Interviewer: A tryptophan on a target helix marks this site, lying against a lysine and two leucines of an 80-residue minibinder. The target is a bacterial protein of the 4'-phosphopantetheinyl transferase superfamily.

Target sequence: MNYPRLVVLRDEDPVHLRQRTRNLPGRGHQSRSYADPLSVAAWWTSAVGVDVVRPVNDDHFSLEQRSFRDVMLSPLDLEALTRTPDISAWDIWSSKEAAAKAMGNPLSYIPHQHFSPALWPNGEFGKWRVSRIDNLPDDYLGWVVFELSAHLGA

Starting binder: MKLSDDPQELISLVSNLKLKVLKIIAEDYELVREAYKIYVDADIAIQSLPKSEIEKKKKVVKEFIEKMEEVMKKFREKQQ

What kind of evidence are we discussing?

Designer: The structures and the outcomes at the interface are all computed rather than measured. Each mutant is compared with the working design, the best so far.

Interviewer: Take E9N with Q47M. Binder Glu9 rests on target Arg18 and Tyr34 and pairs with Arg22, while Gln47 grazes Ala100 and Gly104. Does predicted binding improve?

Designer: No, it declines sharply, with no reliable docking. Removing an acid beside the target's arginines may hurt, but the mutations aren't separated.

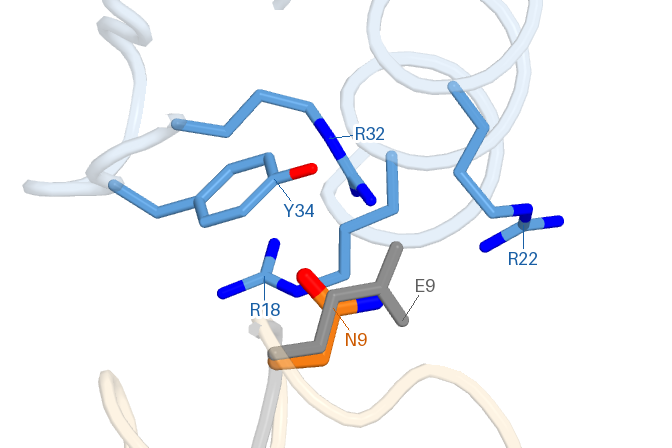
E9N laid onto the earlier design's pose near target Arg18, Arg22 and Tyr34, with the old side chain gray, the new orange and target residues blue. Dashes in these pictures mark polar contacts in a single prediction; the text follows the consensus of the predictions, so the two can differ.

Interviewer: In the binder, Asp6 pairs with target Arg32, Lys18 with Glu97 and Lys23 with Asp58. Where does D6E, K18A and K23R stand?

Designer: Far behind in the predictions, without a trustworthy pose. Alanine gives up a salt bridge and packing on target Trp93, though either charge-preserving mutation could also contribute.

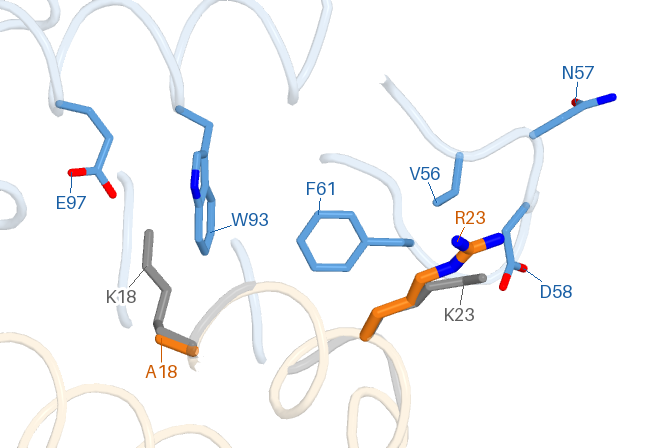
K23R and K18A laid onto the earlier design's pose, near target Asp58, Trp93 and Glu97.

Interviewer: Binder Ser12 lies against target Tyr34 and hydrogen-bonds to its backbone. True or false: S12N boosts predicted affinity.

Designer: False, it falls steeply. No dependable pose emerges, so there are no contacts to explain why.

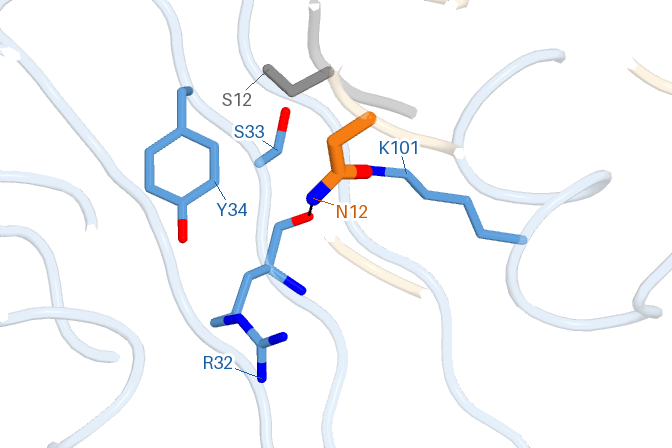
S12N beside target Arg32, Ser33, Tyr34 and Lys101.

Interviewer: Is S12E, replacing that same serine, predicted to bind more strongly?

Designer: No, more weakly. Glu12 forms a salt bridge with target Lys101 but approaches the like-charged Asp51. Binder positions 12 and 16 both lose their hydrogen bonds to the Tyr34 backbone, which probably outweighs the new pairing.

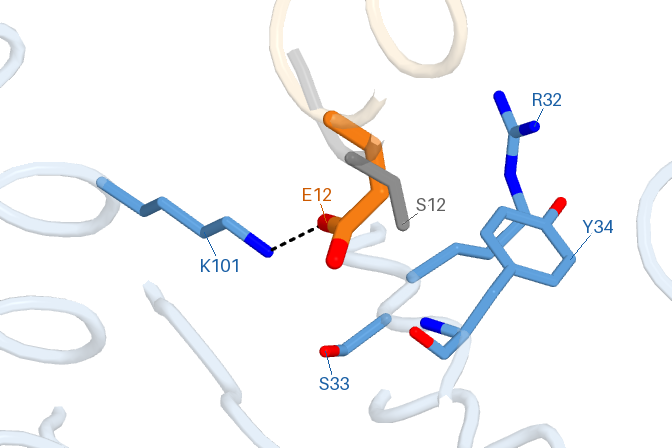
S12E beside target Ser33, Tyr34 and Lys101.

Interviewer: Consider S12V, Y36V and I44W. Besides Ser12, this replaces binder Tyr36, on target Val71 and Met72, and Ile44, on Pro106. Does modelled binding improve?

Designer: No, it drops heavily, and the binder finds no convincing placement. A lost hydroxyl, a lost ring and added bulk are all possible causes.

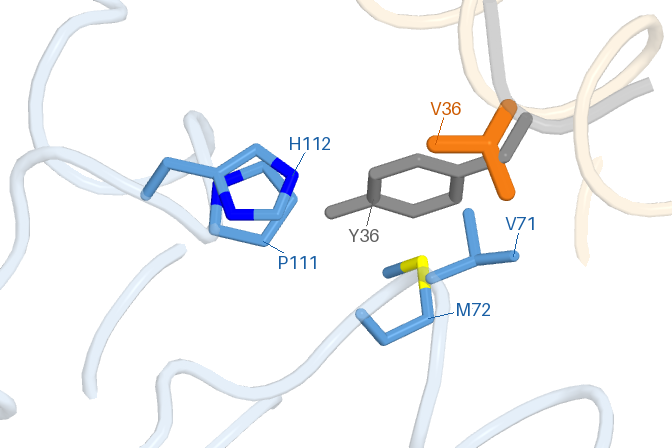
Y36V near target Val71 and Met72.

Interviewer: Binder Gln8 lies along target Ser31 and Arg32, bonding to the latter's backbone, and Asp43 has no steady partner. Where does Q8E with D43Q stand?

Designer: Ahead in the predictions, so it becomes the working design. Glu8 keeps the backbone bond and gains a salt bridge to target Lys101, while Gln43 settles against Tyr109. An acid plausibly suits that basic patch, but either mutation could supply the gain.

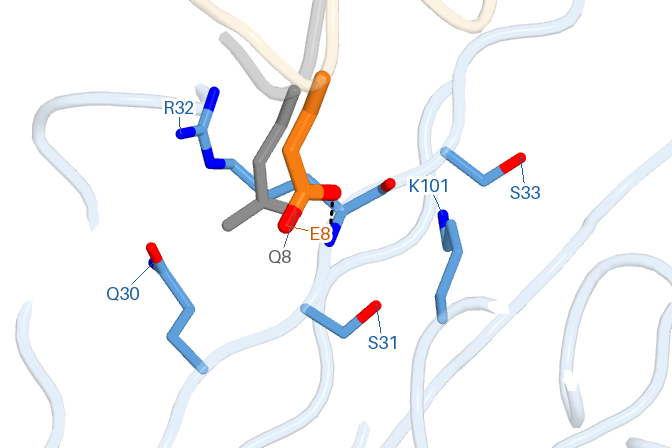
Q8E among target Ser31, Arg32 and Lys101.

Interviewer: Binder Ser12 still touches target Tyr34, and Tyr39 contacts Trp93 and Tyr109 while hydrogen-bonding to Glu97. True or false: S12P with Y39F raises computed affinity.

Designer: False, it plunges, leaving no credible pose. Proline tends to disrupt helices and phenylalanine lacks the bonding hydroxyl, so both are suspects.

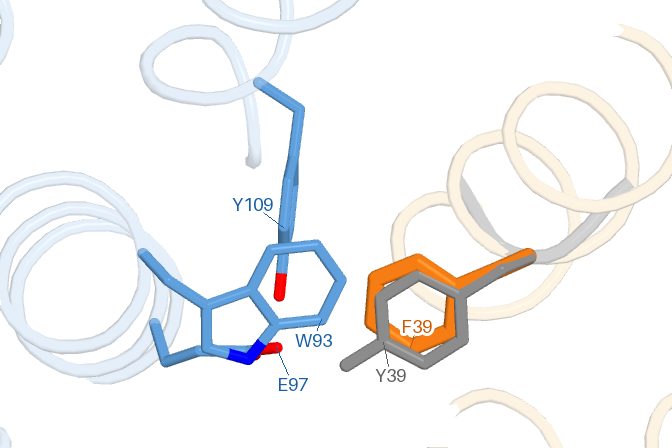
Y39F laid onto the earlier design's pose, near target Trp93, Glu97 and Tyr109.

Interviewer: Binder Glu9 retains its original contacts, and Ala26, in a loop, touches target His60. Is E9D with A26G a stronger predicted binder?

Designer: No, weaker. Asp9 keeps the salt bridge to target Arg22 but loses the packing on Arg18 and Tyr34, and Gly26 only brushes Phe61 and Ser67. Shorter reach or a looser loop could be responsible.

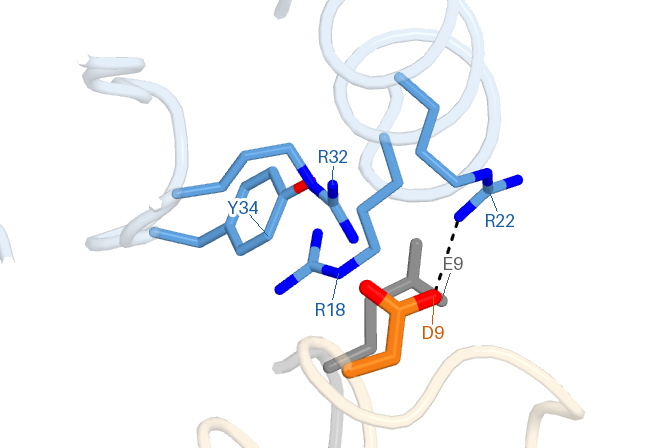
E9D near target Arg18, Arg22 and Tyr34.

Interviewer: Now S12D, A26Y and Q47Y. Binder Ser12 touches target Tyr34, Ala26 touches His60, and Gln47 skims Ala100, Lys101, Gly104 and Tyr109. Does predicted binding improve?

Designer: Yes, and all three mutations carry forward. Asp12 pairs with target Arg18 and bonds to the Tyr34 backbone. Tyr26 lies against Phe61, Gln65 and Phe68, while Tyr47 covers Ala100, Lys101 and the stretch from Gly104 to Pro106. A broad ring may fill space that glutamine leaves open, though the credit can't be assigned from this mutant.

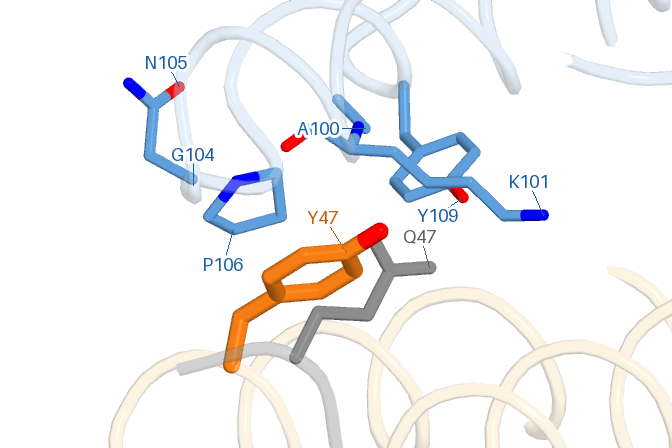
Q47Y beside target Ala100, Lys101, Gly104, Asn105 and Pro106.

Interviewer: Y26A removes the binder ring lying on target Phe61, Gln65 and Phe68. Where does that stand?

Designer: About level in the predictions, so Tyr26 stays. Ala26 touches only Phe61. The ring seems dispensable, which suggests the preceding gain comes mainly from Asp12, Tyr47 or both.

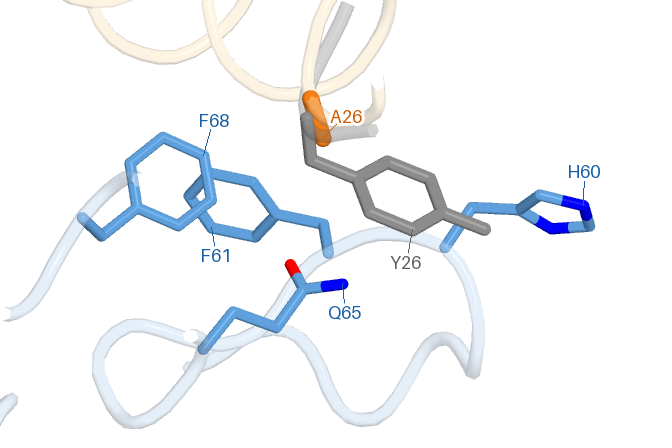
Y26A near target Phe61, Gln65 and Phe68.

Interviewer: Binder Leu19 sits against target Trp90 and Trp93, and Leu22 against Phe68 and Trp93. True or false: L19G with L22F lifts predicted affinity.

Designer: False, it goes down. Gly19 makes no lasting contact and Phe22 keeps only Phe68. Binder Lys18 also loses its salt bridge, and Asp12 its backbone bond. Uncovering the tryptophans is a likely cost, and glycine may loosen the helix.

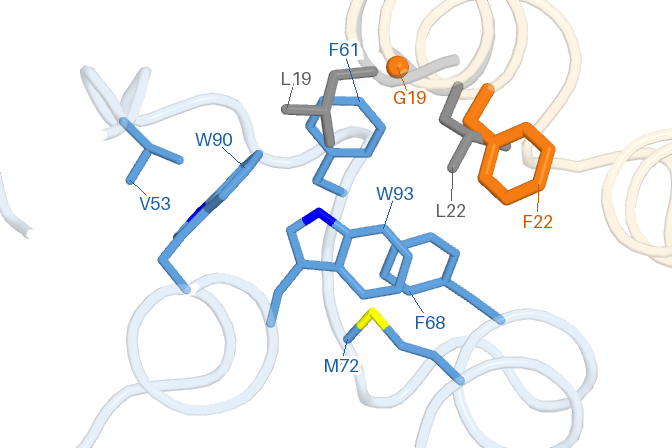
L22F and L19G near target Phe68, Trp90 and Trp93.

Interviewer: E9R, L19E and L22Y replace those leucines and binder Glu9, which now pairs with target Arg22 and Arg32. Is this modelled as a stronger binder?

Designer: No, much weaker, with no secure pose. Arginine facing arginines and an acid facing tryptophans both look unfavorable, although neither is tested alone.

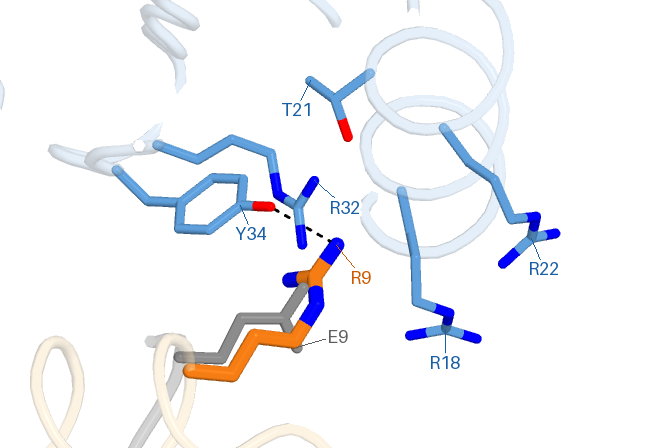
E9R near target Arg18, Arg22, Arg32 and Tyr34.

Interviewer: Binder Glu8 now hydrogen-bonds to target Ser31 and the Arg32 backbone, and forms a salt bridge with Arg32. Does E8M improve computed binding?

Designer: No, it's on a par, and Glu8 remains. Met8 packs against the same residues without polar bonds. Here the charge appears optional, perhaps because packing compensates.

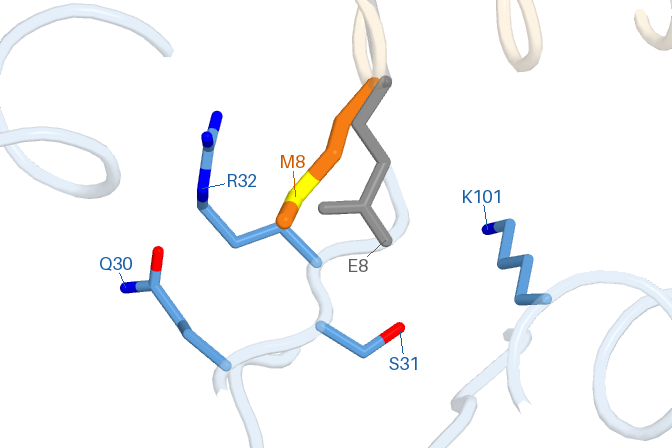
E8M beside target Ser31 and Arg32.

Interviewer: Binder Asp12 pairs with target Arg18 and bonds to the Tyr34 backbone. Where does D12N stand?

Designer: Ahead in the predictions, making it the working design. Asn12 stays against target Tyr34 and hydrogen-bonds to Lys101 and the Arg32 backbone. An amide can both donate and accept, which may suit this strand. Yet asparagine fares very badly here in the starting design, so its value apparently depends on the other mutations now present.

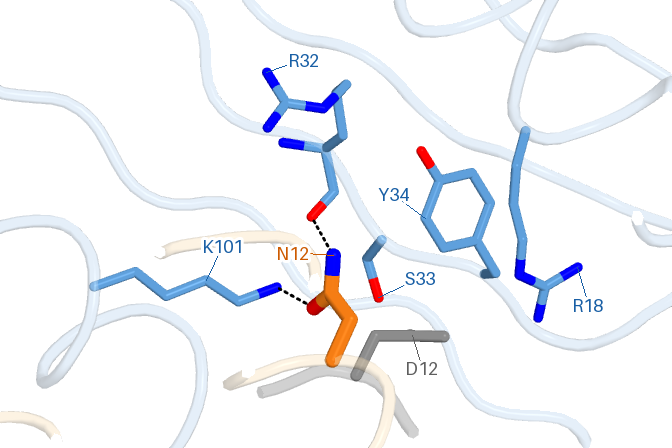
D12N among target Arg18, Arg32, Tyr34 and Lys101.

Interviewer: Binder Tyr36 rests on target Val71 and Met72, and Ile44 on Pro106. True or false: Y36F with I44M increases expected affinity.

Designer: False, it decreases. Both keep their partners, with Phe36 adding target Tyr109 and Met44 adding Leu107. However, binder Gln43 and Tyr47 lose Tyr109, and Arg33 loses Val71. The new contacts may come at the expense of better ones nearby.

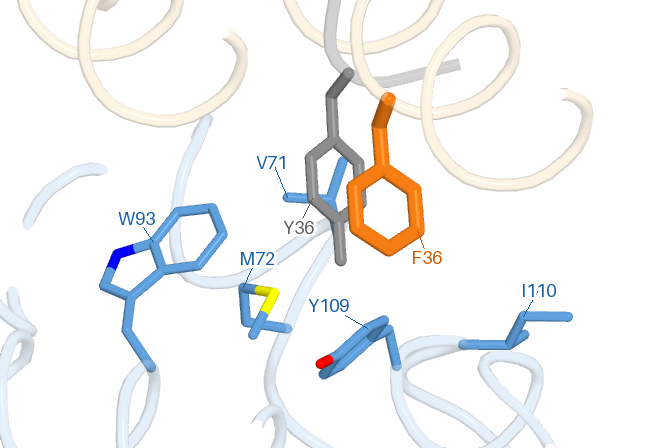
Y36F near target Val71, Met72 and Tyr109.

Interviewer: Binder Lys18 lies on target Trp93 and pairs with Glu97, while Phe75 has no regular target contact. Is K18F with F75Y a stronger predicted binder?

Designer: No, equivalent, so neither is kept. Phe18 packs against target Met72 and Trp93, and Tyr75 stays off the interface. Hydrophobic contact may offset the lost salt bridge and binder Ser15's lost bond to Glu97.

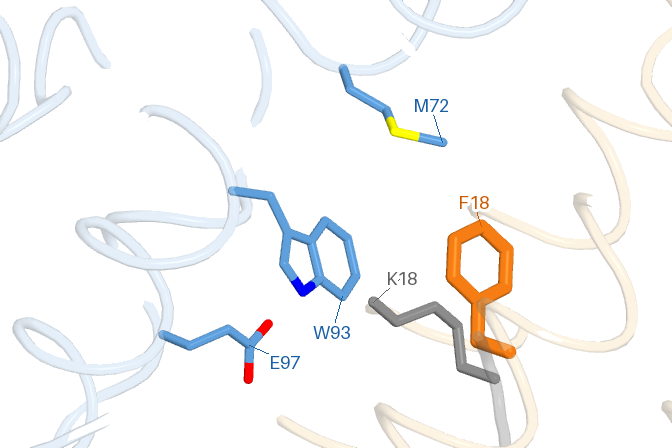
K18F near target Met72, Trp93 and Glu97.

Interviewer: Binder Ile11 just reaches target Lys101, and Tyr29 sits on Ser67 and Val71. Does I11Q with Y29F improve predicted binding?

Designer: No, it declines severely. Gln11 still only grazes Lys101, Phe29 trades Val71 for Arg66, and binder Tyr47 loses target Tyr109. These modest shifts don't explain so large a drop.

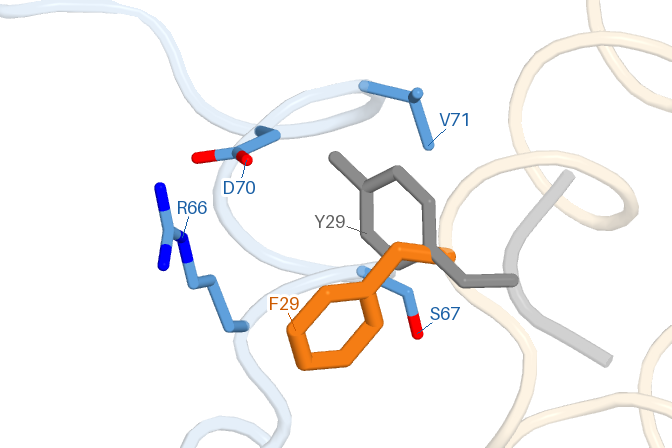
Y29F near target Arg66, Ser67 and Val71.

Interviewer: Binder Asn12 bonds to target Arg32 and Lys101, Tyr26 rests on Phe61 and Phe68, and Val40 brushes Tyr109. Where does N12Q, Y26E and V40A stand?

Designer: Far behind in the predictions. Gln12 bonds instead to target Ser33 and the Tyr34 backbone, while binder Asn16 loses its bond there. Glu26 loses Phe61, and Ala40 makes no steady contact. Glu12 also displaces the Asn16 bond, hinting that long side chains fit poorly at 12, but the other mutations could matter too.

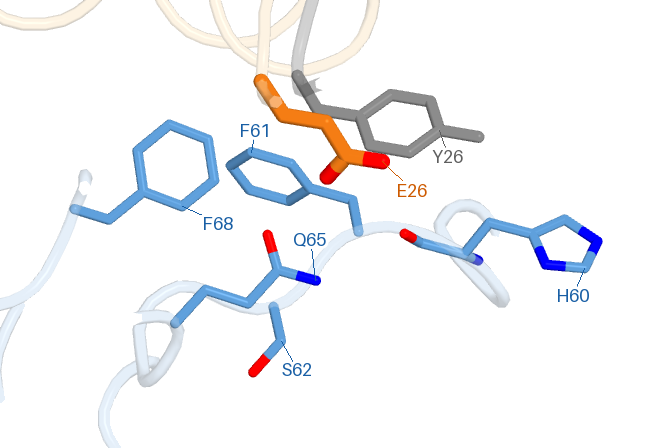
Y26E near target Phe61 and Phe68.

Interviewer: Which design comes out best overall?

Designer: The one carrying Q8E, S12N, A26Y, D43Q and Q47Y. It is predicted to bind far better than the start, with a confidently modelled interface.

Final binder: MKLSDDPEELINLVSNLKLKVLKIIYEDYELVREAYKIYVDAQIAIYSLPKSEIEKKKKVVKEFIEKMEEVMKKFREKQQ

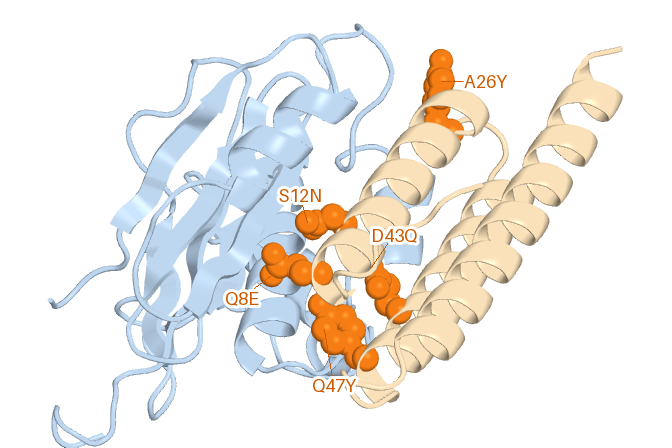
The final complex, with the target pale blue, the binder pale orange and side chains that differ from the start as orange spheres.

Interviewer: What does this target want from a binder?

Designer: The predictions favor polar partners along the target strand from Ser31 to Tyr34: glutamate at binder position 9 among the arginines, and asparagines at 12 and 16 bonding to the backbone. The choice at 12 depends on its surroundings.

They also favor binder leucines at 19 and 22 against the target's aromatic patch of Phe68, Trp90 and Trp93. The binder's second helix offers tyrosines: 29 and 36 on target Val71, 39 bonding to Glu97, and 47 across the Ala100 to Pro106 region, with Gln43 on Tyr109 and Ile44 on Pro106. Most of that evidence comes from combined mutations. Binder positions 8, 18 and 26 have more latitude, accepting methionine, phenylalanine and alanine respectively.

The predictions argue against long side chains at 12, shortening or reversing the acid at 9, glycine or charge at 19, and stripping the hydroxyls from tyrosines 29, 36 and 39. Extra contacts alone don't reliably raise predicted affinity, especially when neighboring residues lose theirs.